# Fitting a minibinder to a CYTH domain-containing protein

This site on a CYTH domain-containing protein from Eubacteriales poses a mixed chemical problem. A helix and neighbouring strands present aromatic and aliphatic side chains among charged ones, so a binder must cover greasy surface without stranding the polar groups beside it.

Target sequence: MGIELEQKYVVDSQRPWQVQAELLSLLNRAGYEVRLLGETPQEDVYYDTTEDDFLLTGGSLRVRRRGERRVLTLKTPVGQTPQTGAFARREEELELSSDALPAGFLRERLPELDPDALRPAAQVENLRRTYEVKGPAGCRFELAFDDVIFRDAGTGETARERQVEIERLEGTEADLARLVRETAGRVAALRSVTDSKYQRARKRAGPEGRRGQDKRTPPG

Starting binder, 66 residues: MKLSEEDKEEVRRLIEEARKRYPRKLRPYHFMADVAIAFDGKLTDEEEDEVEALVEELVEEELAKQ

All structures and binding effects described here come from computation, not measurement. Each mutant is built on and compared with the best design so far, called the reference. Changes are always in the binder.

## Helix 2 at the centre of the site

The histidine 30 to methionine change is predicted to hurt binding badly. In the reference, this histidine lies against the target's Glu39, Leu127, Arg129 and Phe145, and hydrogen-bonds to Gln20 and the Leu127 backbone. The mutant cannot be placed reliably, and a flexible chain may be a poor substitute for a flat ring.

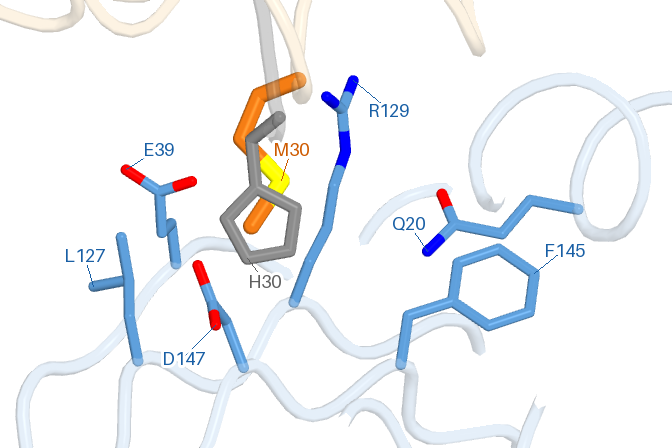
Histidine 30 (gray) to methionine (orange), with target residues in blue, including Gln20, Leu127 and Phe145. Throughout, dashed lines are the polar contacts of just the one model drawn; only those that persist from model to model count as bonds in the text.

Should alanine 33 become tryptophan, predicted recognition of the target deteriorates sharply. The alanine's methyl group rests against the target's Trp17 and Gln20. No dependable binding mode emerges with tryptophan, probably because its double ring needs too much room.

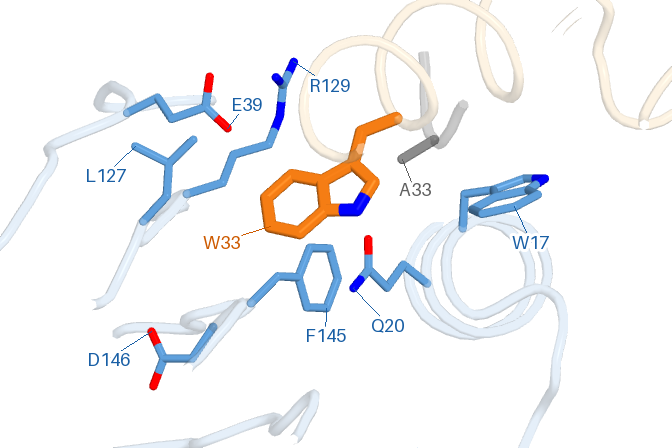
Alanine 33 to tryptophan, near target Trp17, Gln20 and Phe145.

With histidine 30 changed to arginine, the modelled binder falls far short of the reference. Its placement is uncertain, but losing the ring and bringing a positive charge beside the target's Arg129 are both plausible costs.

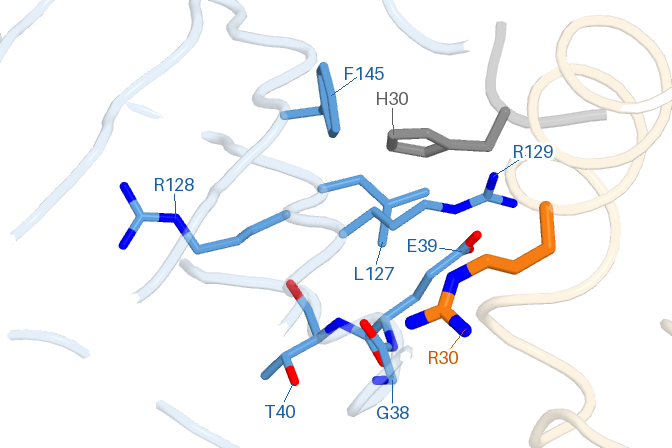
Histidine 30 to arginine, overlaid on the reference pose beside target Glu39, Leu127 and Arg129.

Alanine 33 to isoleucine leaves the binder's predicted hold looser. Isoleucine still touches the target's Trp17, but exchanges Gln20 for Arg129 and Phe145. Although the binder gains other contacts with Trp17, its His30 loses the Gln20 hydrogen bond and Phe145 contact, and its Glu48 loses a salt bridge to target Arg15. The extra bulk seems to unsettle the surrounding fit.

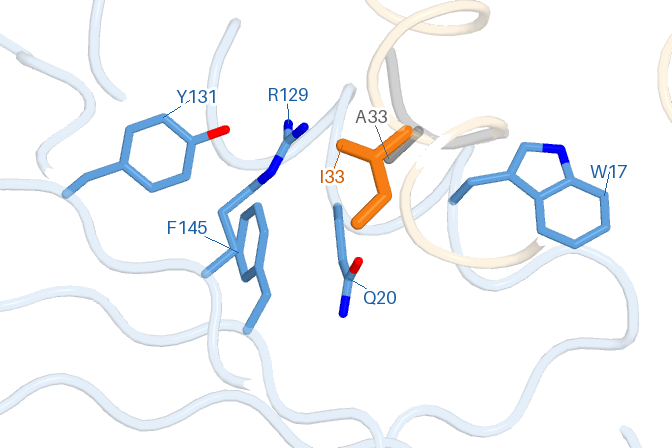
Alanine 33 to isoleucine, among target Trp17, Arg129 and Phe145.

## The loop and the helices around it

Arginine 27 to lysine stands far below the reference in predicted binding. This loop arginine touches the target's Leu127 and Ile149 and holds Asp147 through a salt bridge and a hydrogen bond to its backbone. Lysine keeps the charge yet yields no convincing complex, suggesting that charge alone is insufficient.

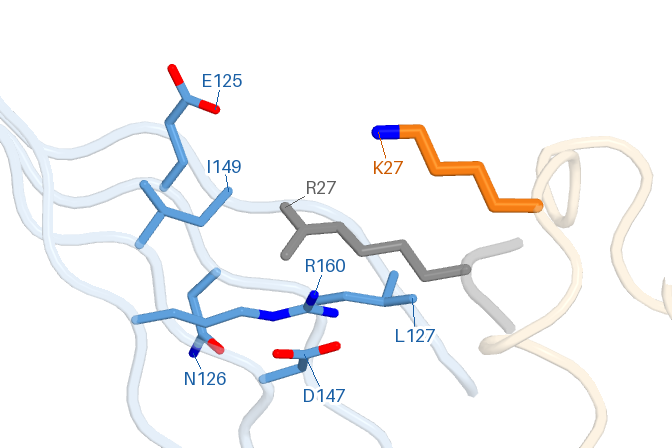
Arginine 27 to lysine, near target Leu127, Asp147 and Ile149.

Changing glutamate 10 to tyrosine, arginine 24 to aspartate, arginine 27 to asparagine and histidine 30 to proline is expected to harm binding severely. The first two positions have no lasting target contact, whereas the others engage the strands. Proline removes the histidine ring and may distort helix 2, but the pose is unresolved and the blame cannot be divided.

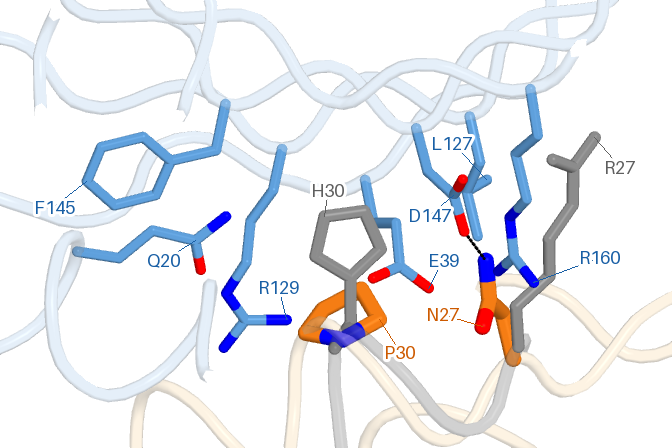
Histidine 30 to proline and arginine 27 to asparagine, near target Leu127, Phe145 and Asp147.

If arginine 27 goes to methionine, alanine 33 to valine, isoleucine 37 to glutamate and glutamate 48 to glutamine, computed recognition deteriorates greatly. No trustworthy pose remains. The set removes the charges that pair with target Asp147 and Arg15, and puts an acid where isoleucine meets the target's nonpolar Ala21 and Leu24. Any of these could contribute.

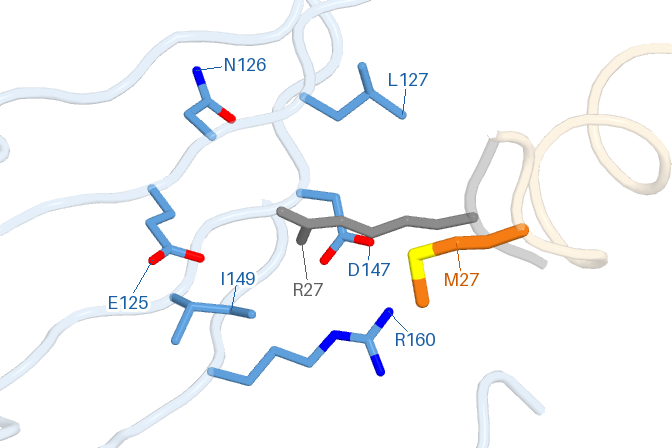
Arginine 27 to methionine, near target Leu127, Asp147 and Ile149.

With leucine 26 changed to asparagine, the binder is predicted to underperform the reference by a wide margin. This loop leucine only grazes the target's Glu39 and Leu127, so its contacts do not explain why the mutant finds no settled position.

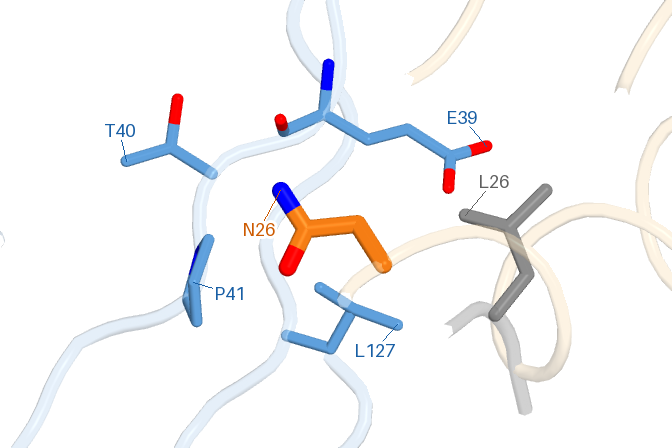
Leucine 26 to asparagine, overlaid on the reference pose near target Glu39 and Leu127.

Tyrosine 29 to valine, alanine 33 to threonine, glutamate 48 to methionine and aspartate 49 to glutamate together leave the modelled grip much looser. The tyrosine spans target Pro16, Trp17, Asp147 and Arg162, a reach valine is unlikely to match. Methionine also cannot reproduce glutamate's salt bridge to target Arg15 or its hydrogen bonds to Trp17 and Gln18. Without a reliable structure, these remain possible causes.

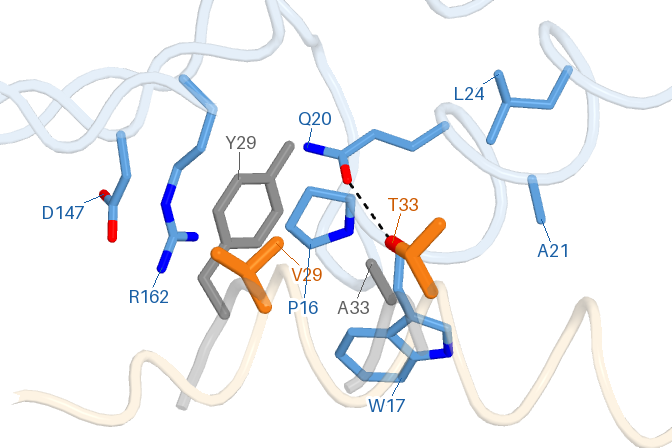
Tyrosine 29 to valine and alanine 33 to threonine, near target Pro16, Trp17 and Gln20.

The set of arginine 27 to phenylalanine, tyrosine 29 to tryptophan, alanine 33 to glutamine and aspartate 45 to glutamine ranks far behind the reference in predicted binding. It enlarges two side chains facing target Trp17 and removes charged partners of Asp147 and Arg15. Crowding and lost salt bridges may both underlie its ill-defined placement.

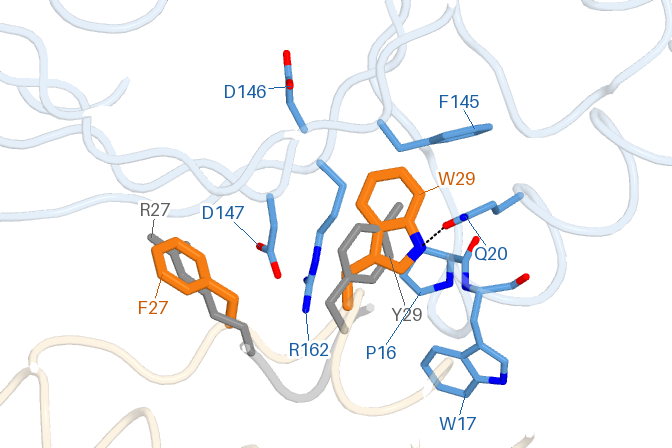
Tyrosine 29 to tryptophan and arginine 27 to phenylalanine, near target Trp17, Asp147 and Arg162.

## The surface around the target's Leu127

The histidine 30 to phenylalanine change helps predicted binding, and this mutant becomes the reference. Phenylalanine gives up the side-chain hydrogen bonds but nestles against target Gln20, Glu39, Leu127, Arg129 and Phe145, while its backbone still bonds to Arg129. The binder's Arg27 switches from target Asp147 to a salt bridge with Glu39. Given the methionine and arginine results, this spot appears to favor a flat, nonpolar ring.

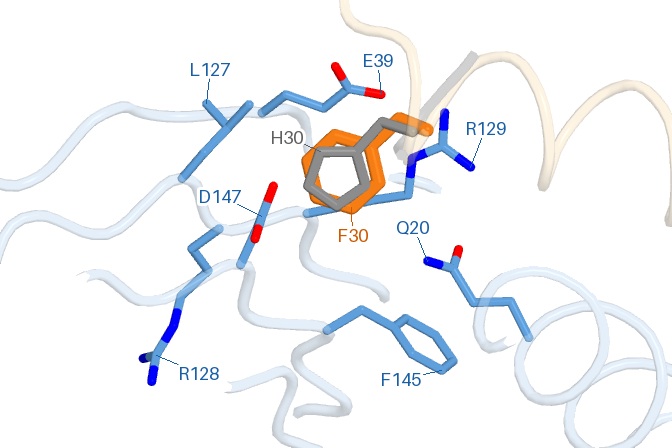
Histidine 30 to phenylalanine, among target Gln20, Leu127, Arg129 and Phe145.

Should lysine 25 become asparagine, predicted recognition improves, and this change is also carried forward. The lysine has no persistent partner, whereas asparagine touches target Leu127. The binder's Arg21 now meets target Leu36 and takes over the Glu39 salt bridge from Arg27, which regains its hydrogen bond to the Asp147 backbone. Binder Glu48 loses its packing against Trp17. The benefit may come from the rearrangement as a whole.

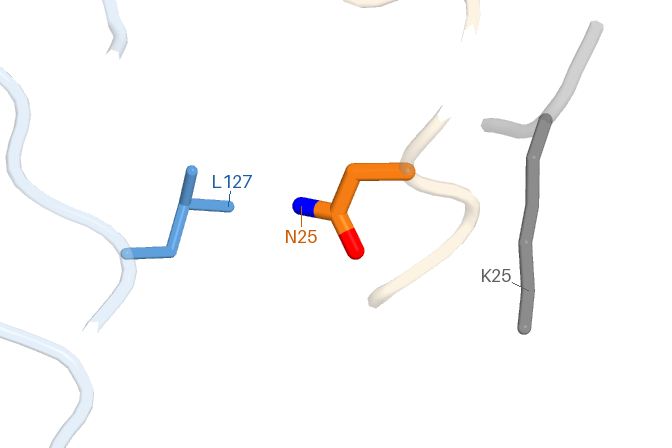
Lysine 25 to asparagine beside target Leu127, with the earlier binder overlaid on the new pose.

With arginine 27 changed to phenylalanine, phenylalanine 30 to tryptophan, isoleucine 37 to glutamate and glutamate 48 to glutamine, the modelled binder performs far worse than the reference. It has no clear docking position. Tryptophan may overfill the central site, but the lost salt bridges to target Asp147 and Arg15, or the acid facing Leu24, could matter as much.

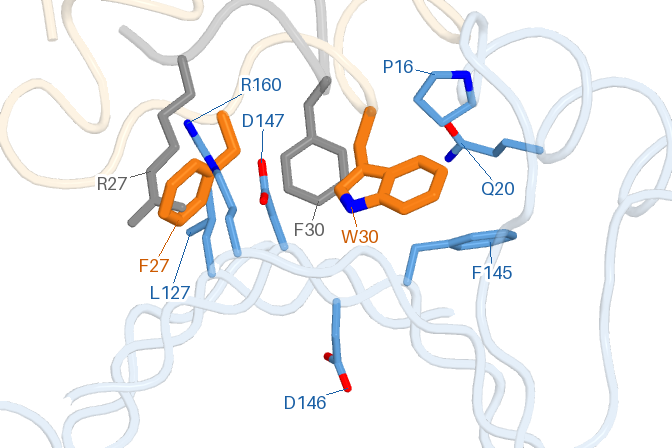
Phenylalanine 30 to tryptophan and arginine 27 to phenylalanine, near target Leu127, Phe145 and Asp147.

Arginine 27 to asparagine, on its own, leaves the expected hold looser. Asparagine still touches target Leu127 and hydrogen-bonds to Asp147, but cannot form the salt bridge. The binder's Arg21 and Asn25 also lose contact with target Leu36 and Leu127, respectively, which suggests a less securely seated loop.

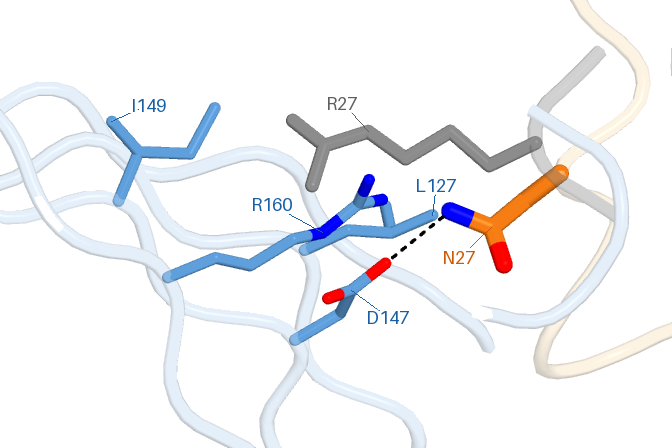
Arginine 27 to asparagine, near target Leu127 and Asp147.

The combination of tyrosine 22 to lysine, phenylalanine 30 to tyrosine, aspartate 34 to tyrosine and alanine 36 to lysine stands far beneath the reference in computed binding. It removes a ring that touches target Glu39, adds a hydroxyl at the centre, forfeits the salt bridge to Arg129 and introduces a charge near Trp17 and Ala21. No credible pose results, and no single change can be blamed.

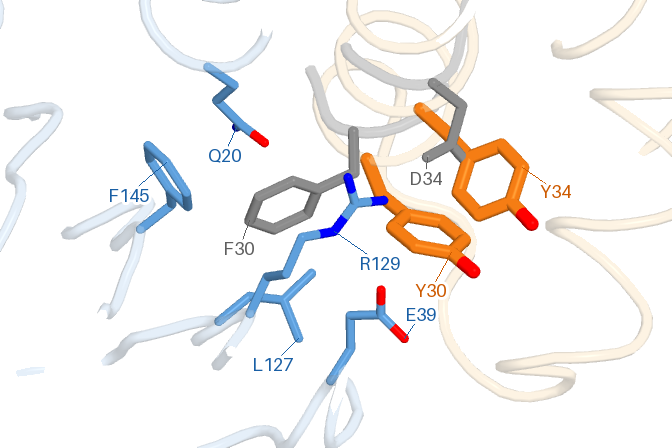
Phenylalanine 30 and aspartate 34 each to tyrosine, overlaid on the reference pose near target Gln20, Arg129 and Phe145.

## Helix 3 and the target's Arg15

Changing arginine 27 to asparagine, proline 28 to leucine, glutamate 48 to aspartate and valine 51 to alanine is predicted to help binding, making this mutant the reference. The shorter Asp48 keeps the salt bridge to target Arg15 and the hydrogen bonds to Trp17 and Gln18, and restores packing against Trp17. Asn27 hydrogen-bonds to target Asp147, while Leu28 and Ala51 make no sustained target contact.

Elsewhere, the binder's Asn25 gains hydrogen bonds to the side chain and backbone of target Glu39, its Tyr22 reaches Gly38, and its Arg21 loses the Glu39 salt bridge. Because Asn27 alone is unfavorable, the other changes apparently compensate, though their individual roles are unknown.

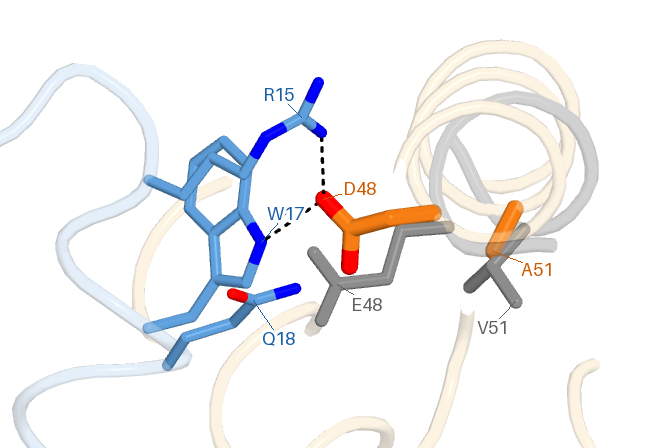
Glutamate 48 to aspartate and valine 51 to alanine, with target Arg15, Trp17 and Gln18.

## The whole interface

This last mutant is the best design overall, with a confidently modelled interface and far better predicted binding than the start. It carries Asn25, Asn27, Leu28, Phe30, Asp48 and Ala51.

Final sequence: MKLSEEDKEEVRRLIEEARKRYPRNLNLYFFMADVAIAFDGKLTDEEDDEAEALVEELVEEELAKQ

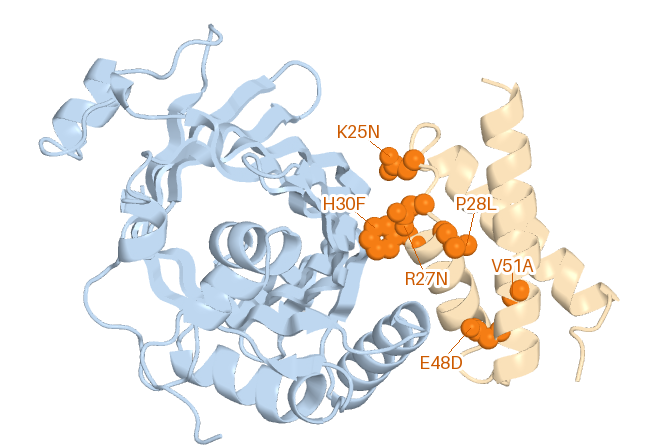
The final complex, with the target pale blue, the binder pale orange and side chains that differ from the start as orange spheres.

The predictions favor a binder whose helix 2 sets phenylalanine at position 30 against target Leu127 and Phe145, with a small alanine at 33 facing Trp17 and Gln20. In the loop, they favor asparagine at 25 and keeping leucine at 26. Position 27 suits a hydrogen-bond donor to target Asp147: arginine, or asparagine when accompanied by the changes at 28, 48 and 51.

Other preferences rest on modelled contacts and combined changes, so they are less certain. The binder's Tyr29 and Met32 cover target Trp17, its nonpolar Ile37 meets Ala21 and Leu24, and its Asp34 pairs with Arg129. Acids at binder positions 45, 48 and 49 surround target Arg15.

The predictions argue against methionine or arginine at 30, added bulk at 33, asparagine at 26 and lysine at 27, and more tentatively against putting a charge at 37 or removing the acids that meet the target's arginines.